# Designing an antibody against a DUF4160 protein

The target is a DUF4160 domain-containing protein from a Flavobacteriales bacterium.

Target sequence, whose residues carry no prefix: MAPKAIKPDVEGYAFYFWSEEGAEPPHVHVNKGDGHAKWWLLPEPVEVYSYGFKKQERKRIYELINTHHGTIIKAWNSHFKRQ

Starting antibody Fv, with heavy (H:) and light (L:) chains each numbered sequentially: VH: DVQLQESGPSLVKPSQTLSLTCSVTGDTSRFIFWSWIRKFPGNRLEYMGYVFYHGITYYNPSLKSRISITRDTSKNQYYLDLNSVTTEDTATYYCANLQNFYWGQGTLVTVSA VL: DIVLTQSPATLSVTPGNSVSLSCRASQSIEYILHWYQQKSHESPRLLIKYTDTKVSGIPSRFRGRGRGTRFRLSINSVETEDFGMYFCQQGQSASYTFGGGTKLEIK

Modelled complex:
């Protein structure tokens, strides 16, 4: 099971980490129902891909990532970067 | 719509730097990644890396420090520099945006003495 | 890196017959698997994105399926224009990777 970046899920959206340490910059995966998305976090949140989410859902995901930005980055660093 | 076009030399000598330009036309407001991919003889594809719209880069570790991808936003162009080439770098080079599935036409670069 | 293994490397088929091409990932990529067709001297042509979503203009004889680590591209009643190379590509990791390809050729 992929570790959660935010606990509990927010508005049914699961925010979790999938990639391993390495070349990819800090990012988060998002899932709700059949929808899947990936967002890079730095220097600002940007959508890498979105599948199965409607336009309004993509907008809401963006808002939630901005609201929880610091928390997600802290969780990323705690999980992937022990330094 | 959106068009990507590679340009640069078709023949490069070993130990030199291979330098290619990708010229982009059309509405790129949705593009955040500018990528280079190459296809070797024998039809193997290799993702080389990208430059992110804020200047942050990713490079395939197999290319180590030989690769540089840079961008000139005022010209709507981005560039590949591959240092210290050998005959094993002979390939068709593509510029691409894989986020939106756009590919250039490709340019064959032969590395030969 | 996420390794994509395509099989078979070469698939010989008589037009009118159906084929299935395999792509396996070394770790789960959920649904983030894309299929391309590439003919000689052309750029890769996107056929199917996100496992099973056909790109506009792609004939109905092409169908994608799979999840996780196992994916297939089916071509029902192969036509002469379908011969060429087929590649899978994962987009789950931004360290993008391609499969080794399957060459579809006339028997």
């Amino acid at each position: 099971m992929a570790p959660k970046a935010i606990k509990p899920d927010v508005e049914g959206y699961a925010f979790y980490f999938w990639s391993e340490e390495g070349a990819e910059p800090p990012h988060v995966h998002v899932n709700k129902g059949d929808g899947h998305a990936k967002w890079w976090l730095l220097p600002e949140p940007v959508e890498v891909y979105s599948y199965g989410f409607k336009k309004q859902e993509r907008k809401r995901i963006y808002e939630l990532i901005n609201t929880h930005h610091g928390t997600i980055i802290k969780a990323w660093n705690s999980h992937f970067k022990r330094q | 719509d959106v068009q990507l076009q590679e340009s640069g030399p078709s023949l490069v000598k070993p130990s030199q730097t291979l330098s290619l330009t990708c010229s982009v036309t059309g509405d790129t407001s949705r593009f955040i990644f500018w990528s280079w991919i190459r296809k070797f003889p024998g039809n193997r594809l290799e993702y080389m890396g990208y430059v992110f719209y804020h200047g942050i880069t990713y490079y395939n570790p197999s290319l180590k420090s030989r690769i540089s991808i840079t961008r000139d936003t005022s010209k709507n162009q981005y560039y590949l520099d591959l240092n210290s080439v050998t005959t094993e770098d002979t390939a068709t080079y593509y510029c691409a945006n894989l986020q939106n599935f756009y590919w250039g036409q490709g340019t064959l670069v032969t590395v030969s003495a | 890196d996420i390794v994509l293994t395509q099989s078979p490397a070469t698939l010989s088929v008589t037009p009118g017959n159906s084929v299935s091409l395999s792509c396996r990932a070394s770790q789960s990529i959920e649904y983030i698997l894309h299929w391309y067709q590439q003919k000689s001297h052309e750029s890769p042509r996107l056929l199917i994105k996100y496992t099973d979503t056909k790109v506009s203009g792609i004939p109905s004889r092409f169908r994608g399926r799979g999840r996780g680590t196992r994916f297939r591209l089916s071509i029902n009643s192969v036509e002469t224009e379908d011969f060429g190379m087929y590649f899978c590509q994962q987009g789950q990791s931004a360290s993008y990777t391609f499969g080794g390809g399957t060459k579809l050729e006339i028997k």

Every structure and binding effect here is computed, so however plausible, none has been measured.

## The light-chain edge and the heavy-chain loops

Q: If we make L:Y31→K in CDR-L1, is the predicted binder stronger or weaker?

A: Stronger. The tyrosine rests against the target's H36, whereas the lysine lies against Y51. A long, positively charged side chain suits an aromatic ring, which may explain the gain. It comes even though L:E30 loses its hydrogen bond to Y16, and both L:E30 and L:Q92 let go of W18. This mutant becomes the current lead.

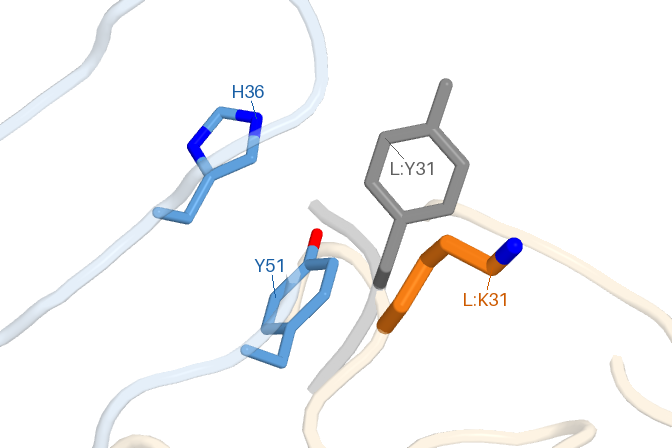
L:Y31→K near H36 and Y51, with the old side chain in gray, the new one in orange and target residues in blue. In every panel, a dashed line is a polar contact in that particular model; the text follows the consensus of the predictions, so the two can differ.

Q: Does H:Y53→E + L:G91→K help or hurt predicted binding?

A: It hurts badly, and the mutant cannot be reliably placed on the target. In the current lead, H:Y53 of CDR-H2 hydrogen-bonds to E44 and covers V46, while L:G91 of CDR-L3 just grazes Y49. A glutamate could repel E44, and a lysine may not fit the glycine's space. Either could be responsible.

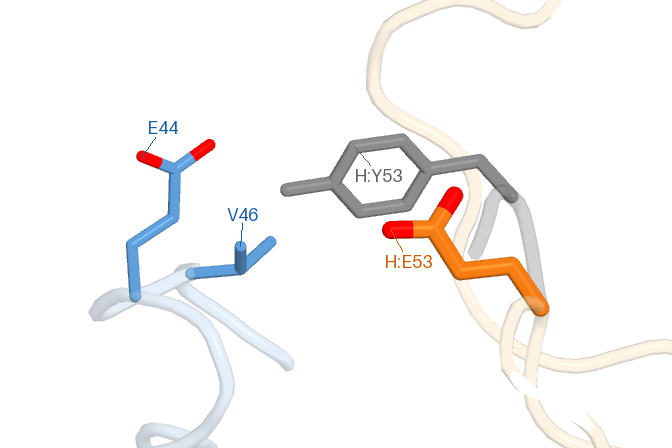
H:Y53→E beside the target's E44 and V46.

Q: Can you tell me whether L:Q27→E improves or worsens modelled binding?

A: It worsens it sharply. Neither side chain keeps a steady hold on the target from this CDR-L1 position. The losses are across the interface, where H:F33 leaves V48, H:F52 leaves V46 and H:Y53 drops its hydrogen bond to E44. Repulsion from the nearby E20 might shift the whole antibody, but that is an inference.

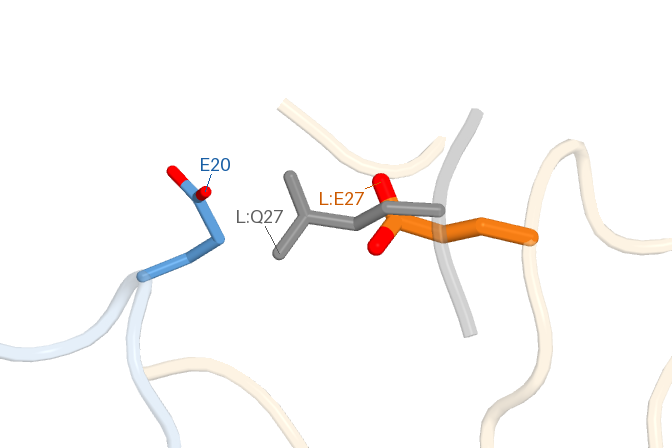
L:Q27→E with the target's E20.

Q: I only have budget for mutants expected to bind better. Does H:H54→Q + L:Y96→T qualify?

A: It doesn't; predicted binding falls a long way. The glutamine still meets P43, as the histidine does, but the threonine loses the tyrosine's faint contact with V48. The H:F52 contact with V46 and the H:Y53 bond to E44 also go. One or both rings may help seat neighboring loops.

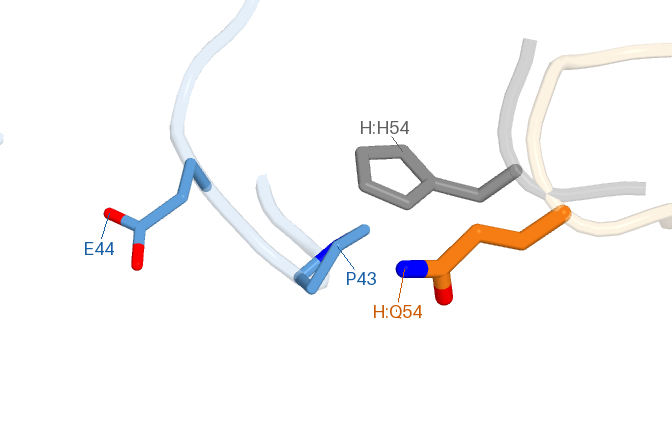
H:H54→Q next to the target's P43 and E44.

## Around the target's Y49 and Y51

Q: Would you expect L:K31→D + L:Y50→A to give a stronger or weaker binder?

A: Much weaker, with no dependable binding arrangement in the prediction. In the current lead, L:K31 lies against Y51, and L:Y50 of CDR-L2 touches both Y49 and Y51. A short acid and a methyl group probably cannot cover these broad rings, though their separate costs are unknown.

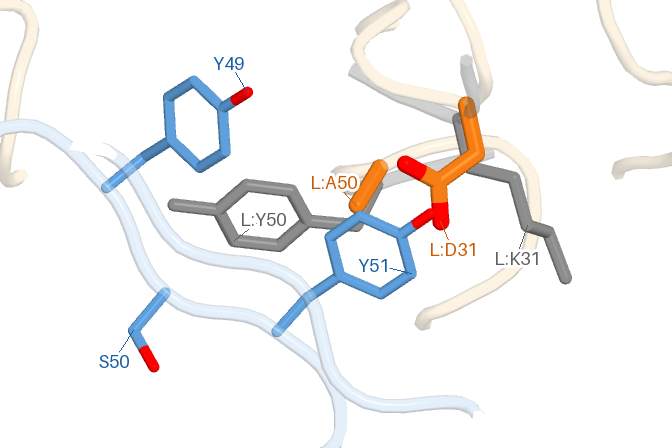
L:K31→D + L:Y50→A laid onto the current lead's pose, by the target's Y49, S50 and Y51.

Q: Is L:Y50→R on its own predicted to help or hurt?

A: It hurts severely, leaving no convincing docked position. Arginine can stack on aromatic rings, yet here it does not stand in for the tyrosine that contacts Y49 and Y51. The site seems to prefer a rigid, neutral ring.

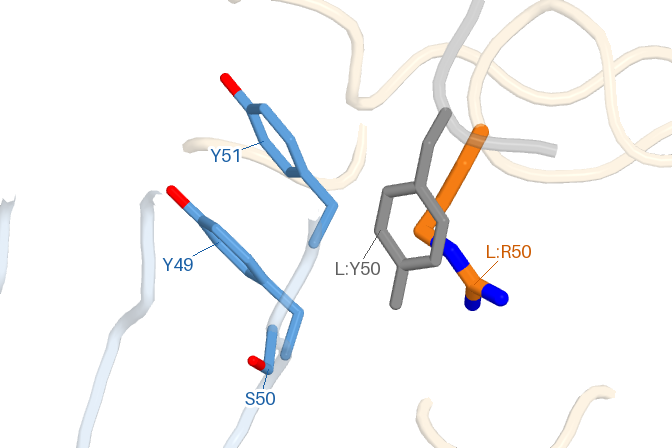
L:Y50→R facing the target's Y49, S50 and Y51.

Q: Does H:F52→M + L:Q92→I improve or worsen predicted binding?

A: Neither; it looks neutral. The methionine keeps the phenylalanine's contact with W40 but loses V46. The isoleucine retains the backbone bond to K38 and trades the glutamine's hydrogen bond to Y49 for contact with W18, H29 and H36.

Elsewhere, H:I32 reaches W40 and V48, and L:I32 reaches H36, while H:F33 leaves V48 and H:Q99 loses its bond to the E47 backbone. Gains and losses may cancel, and the current lead stays.

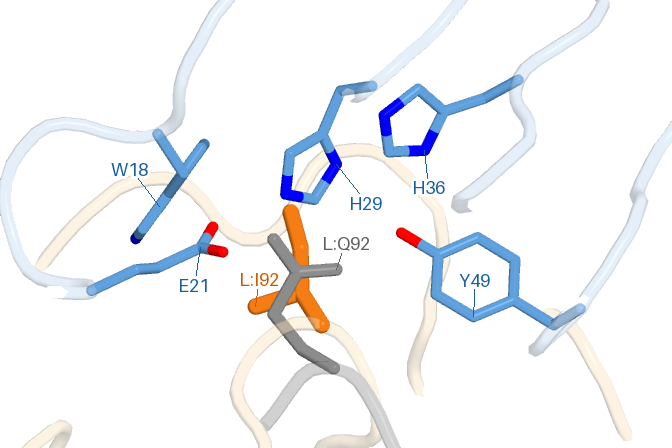
L:Q92→I among the target's W18, E21, H29, H36 and Y49.

Q: With room only for predicted improvements, does H:Y50→S + L:Y50→L make the cut?

A: It doesn't; modelled binding drops steeply. The serine loses the heavy-chain tyrosine's contact with W40, and the leucine reaches Y51 but no longer Y49. Heavy-chain contacts with V46, V48 and E44 also slip, despite new ones with P43 and A23. Removing either ring could be costly, and this pair cannot separate them.

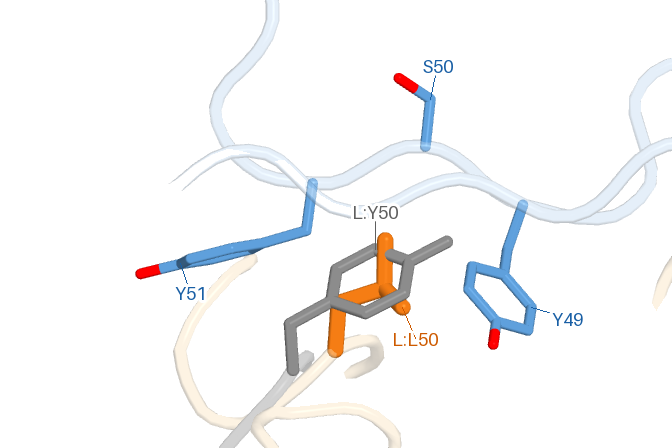
L:Y50→L beside the target's Y49, S50 and Y51.

## CDR-L3 and its partners around W40 and E24

Q: If we make H:I32→M + L:G91→L, would you predict stronger or weaker binding?

A: Far weaker. The methionine in CDR-H1 touches V46 just as the isoleucine does, and the leucine, like the glycine, only brushes Y49. H:Y50 even gains a hydrogen bond to E24, and H:Y58 meets A23 and E24. These contacts don't explain the drop, although strain from replacing glycine is one possibility.

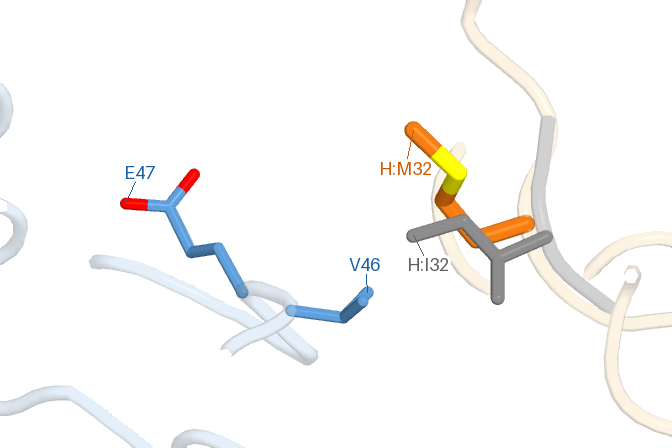
H:I32→M near the target's V46 and E47.

Q: In the model, does L:E30→I + L:S93→H help or hurt?

A: Neither. The isoleucine keeps the glutamate's contact with H36 and adds W18. The histidine settles against E21, where the serine only skims E24 and K38. L:Q27 gains a hydrogen bond to E20, but H:F33 loses V48. With no clear net benefit, the changes are not kept.

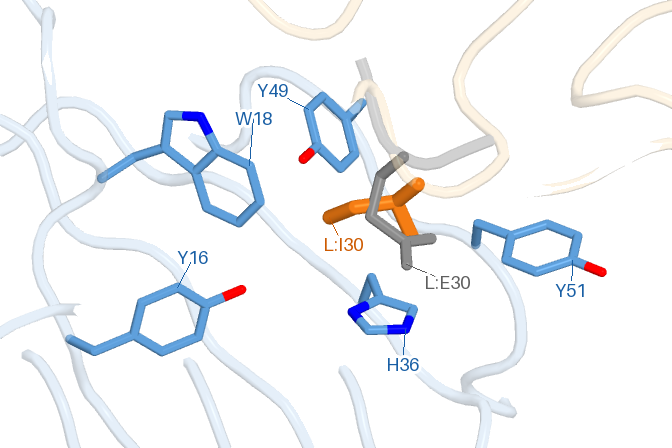
L:E30→I with the target's Y16, W18, H36, Y49 and Y51.

Q: Is H:I56→L + L:A94→Q expected to improve or worsen binding?

A: To improve it. The leucine in CDR-H2 meets P25, where the isoleucine has no lasting contact. The glutamine preserves the alanine's backbone bond to E24 and, instead of resting on that residue, extends to W40 and V48. L:Q92 also regains W18, and L:S93 hydrogen-bonds to E24.

Better coverage of nonpolar surface is a plausible cause, though neither change can take the credit alone. Both join L:K31 in the current lead.

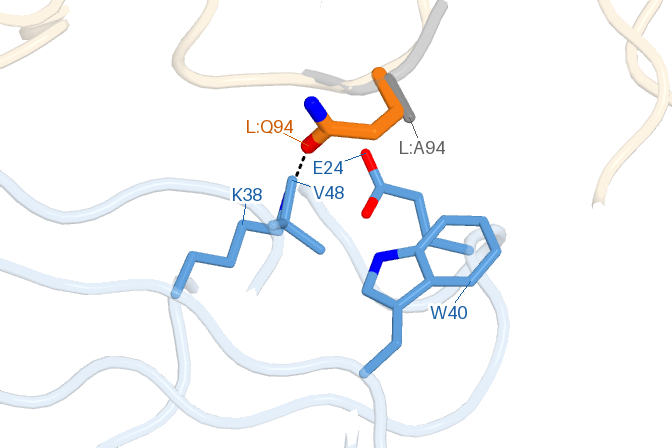
L:A94→Q among the target's E24, K38, W40 and V48.

Q: My budget covers only predicted gains. Does H:Q99→N + L:Q94→K qualify?

A: It doesn't; expected binding plunges, and the complex has no trustworthy arrangement. In the current lead, H:Q99 of CDR-H3 hydrogen-bonds to the E47 backbone, which the shorter asparagine may not reach. L:Q94 bonds to E24 through its backbone and touches W40 and V48. Lysine might look attractive near E24, but it also brings positive charge toward K38.

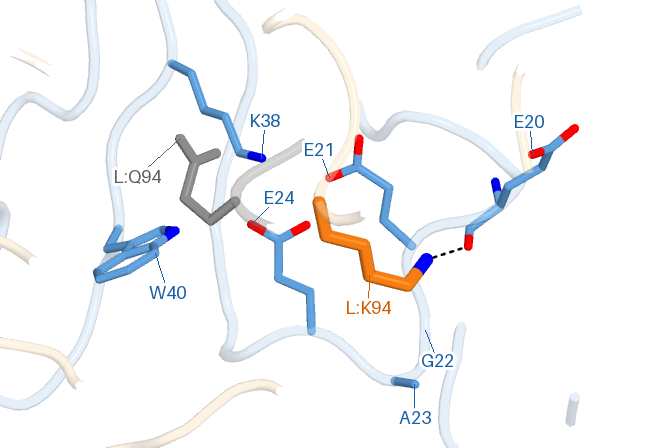
L:Q94→K by the target's E20–E24 loop, K38 and W40.

## The rim and center of the interface

Q: Would L:T53→D + L:G91→N make a stronger or weaker predicted binder?

A: A much weaker one, whose placement is uncertain. L:T53 of CDR-L2 has only glancing contact with Y51, as L:G91 does with Y49, so these contacts explain little. Lysine, leucine and now asparagine at L:91 all appear in mutants that fare poorly. The loop may need glycine's small size or flexibility, though each replacement comes with another change.

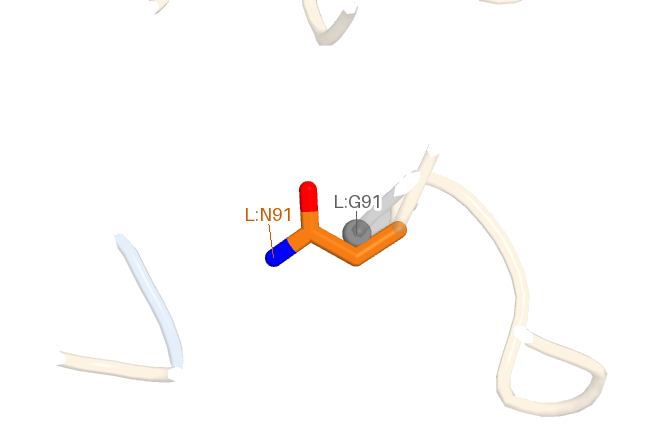
L:G91→N, with no target residue close enough to be drawn.

Q: Does H:F52→A + L:I32→V help or hurt in the prediction?

A: It helps. The alanine gives up the phenylalanine's contact with V46 and hardly reaches W40, while the valine in CDR-L1 keeps the isoleucine's contact with Y49 and adds Y51. H:H54 now meets W40, although L:Q94 leaves it. H:Q99 hydrogen-bonds to the V48 backbone, and L:E30 to Y51.

Smaller side chains may let the surrounding loops settle more snugly, but their individual roles are unresolved. Both changes enter the current lead.

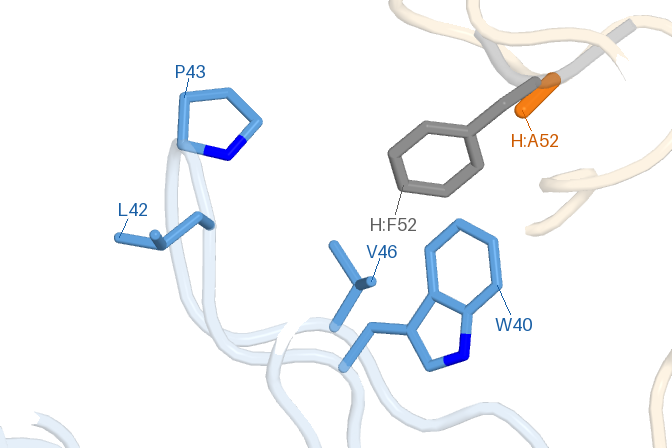
H:F52→A near the target's W40, L42, P43 and V46.

Q: Can you say whether L:Q92→F improves or worsens predicted binding?

A: Neither; it comes out about level. The phenylalanine keeps the W18 contact and the backbone bond to K38, adds H29 and loses the hydrogen bond to Y49. L:Q94 also gains a hydrogen bond to E24. As in the isoleucine mutant, extra nonpolar contact seems to offset a lost polar one. The current lead keeps its glutamine.

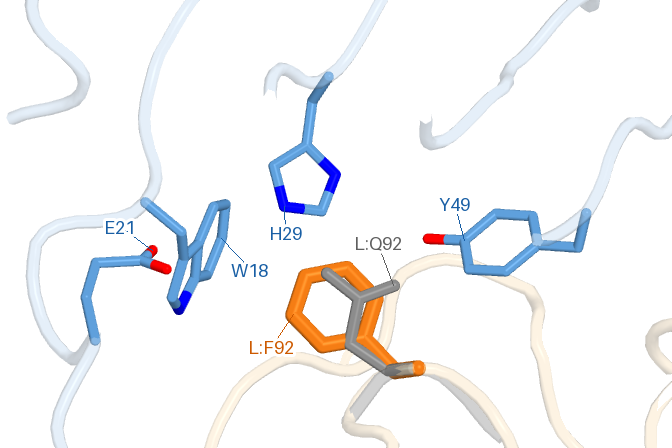
L:Q92→F among the target's W18, E21, H29 and Y49.

Q: If I can only fund mutants predicted to bind better, does H:Q99→K + L:Q92→F qualify?

A: It doesn't; computed binding falls heavily, and no credible complex emerges. In the current lead, H:Q99 bonds to the V48 backbone, while L:Q92 engages W18, K38 and Y49. Since L:Q92→F alone is neutral, suspicion falls on the lysine or the combination. Together with the asparagine mutant, this suggests that glutamine's reach and neutral amide matter at H:99.

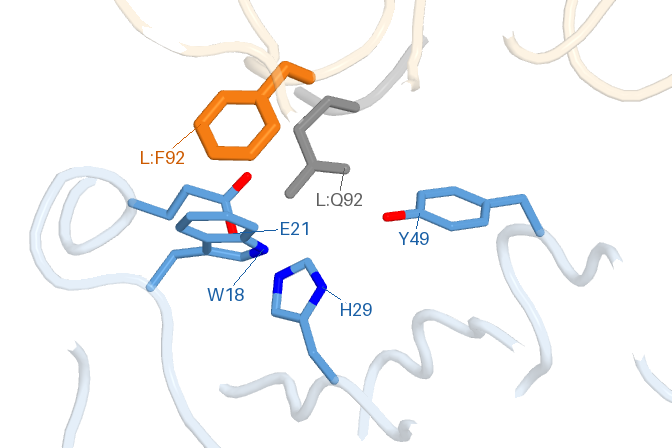
L:Q92→F laid onto the current lead's pose, near the target's W18, E21, H29 and Y49.

## What this target wants

The best design carries H:F52→A + H:I56→L + L:Y31→K + L:I32→V + L:A94→Q. It is predicted to bind far better than the starting antibody, with a confidently modelled interface.

Final sequence: VH: DVQLQESGPSLVKPSQTLSLTCSVTGDTSRFIFWSWIRKFPGNRLEYMGYVAYHGLTYYNPSLKSRISITRDTSKNQYYLDLNSVTTEDTATYYCANLQNFYWGQGTLVTVSA VL: DIVLTQSPATLSVTPGNSVSLSCRASQSIEKVLHWYQQKSHESPRLLIKYTDTKVSGIPSRFRGRGRGTRFRLSINSVETEDFGMYFCQQGQSQSYTFGGGTKLEIK

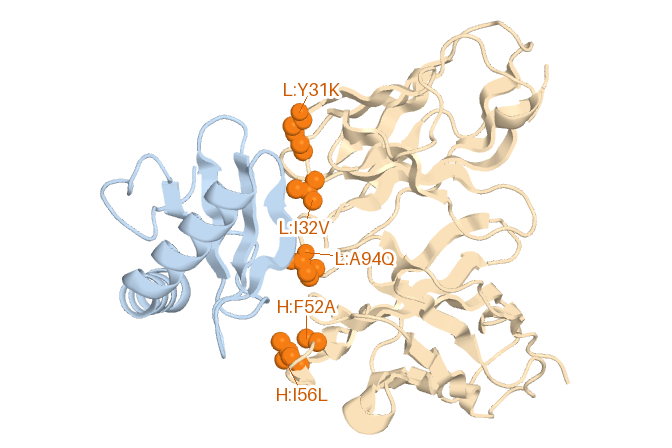
The final complex, with the target in pale blue, the binder in pale orange and side chains that differ from the start as orange spheres.

The predictions favor nonpolar and aromatic cover for the target's W40, V46 and V48. H:F33, H:Y50, H:H54 and H:L56 gather around W40, while H:I32 and H:Y53 cover V46, and H:F33 and L:Q94 meet V48. More bulk is not always useful, since H:52 can be as small as alanine, at least alongside L:V32.

At Y49 and Y51, they favor the ring of L:Y50, the compact L:V32 and the long, positive L:K31. Polar anchors come from H:Q99 to the V48 backbone and from CDR-L3 to E24 and K38. L:92 bonds to K38 through its own backbone, which may be why it tolerates hydrophobic replacements.

The clearest things to avoid are glutamate at L:27 and arginine at L:50, each strongly unfavorable on its own in the predictions. Paired changes also argue, less directly, against replacing H:Q99, enlarging L:G91, placing an acid near E44 or stripping the rings that face W40 from H:50 and the target's tyrosines from L:50.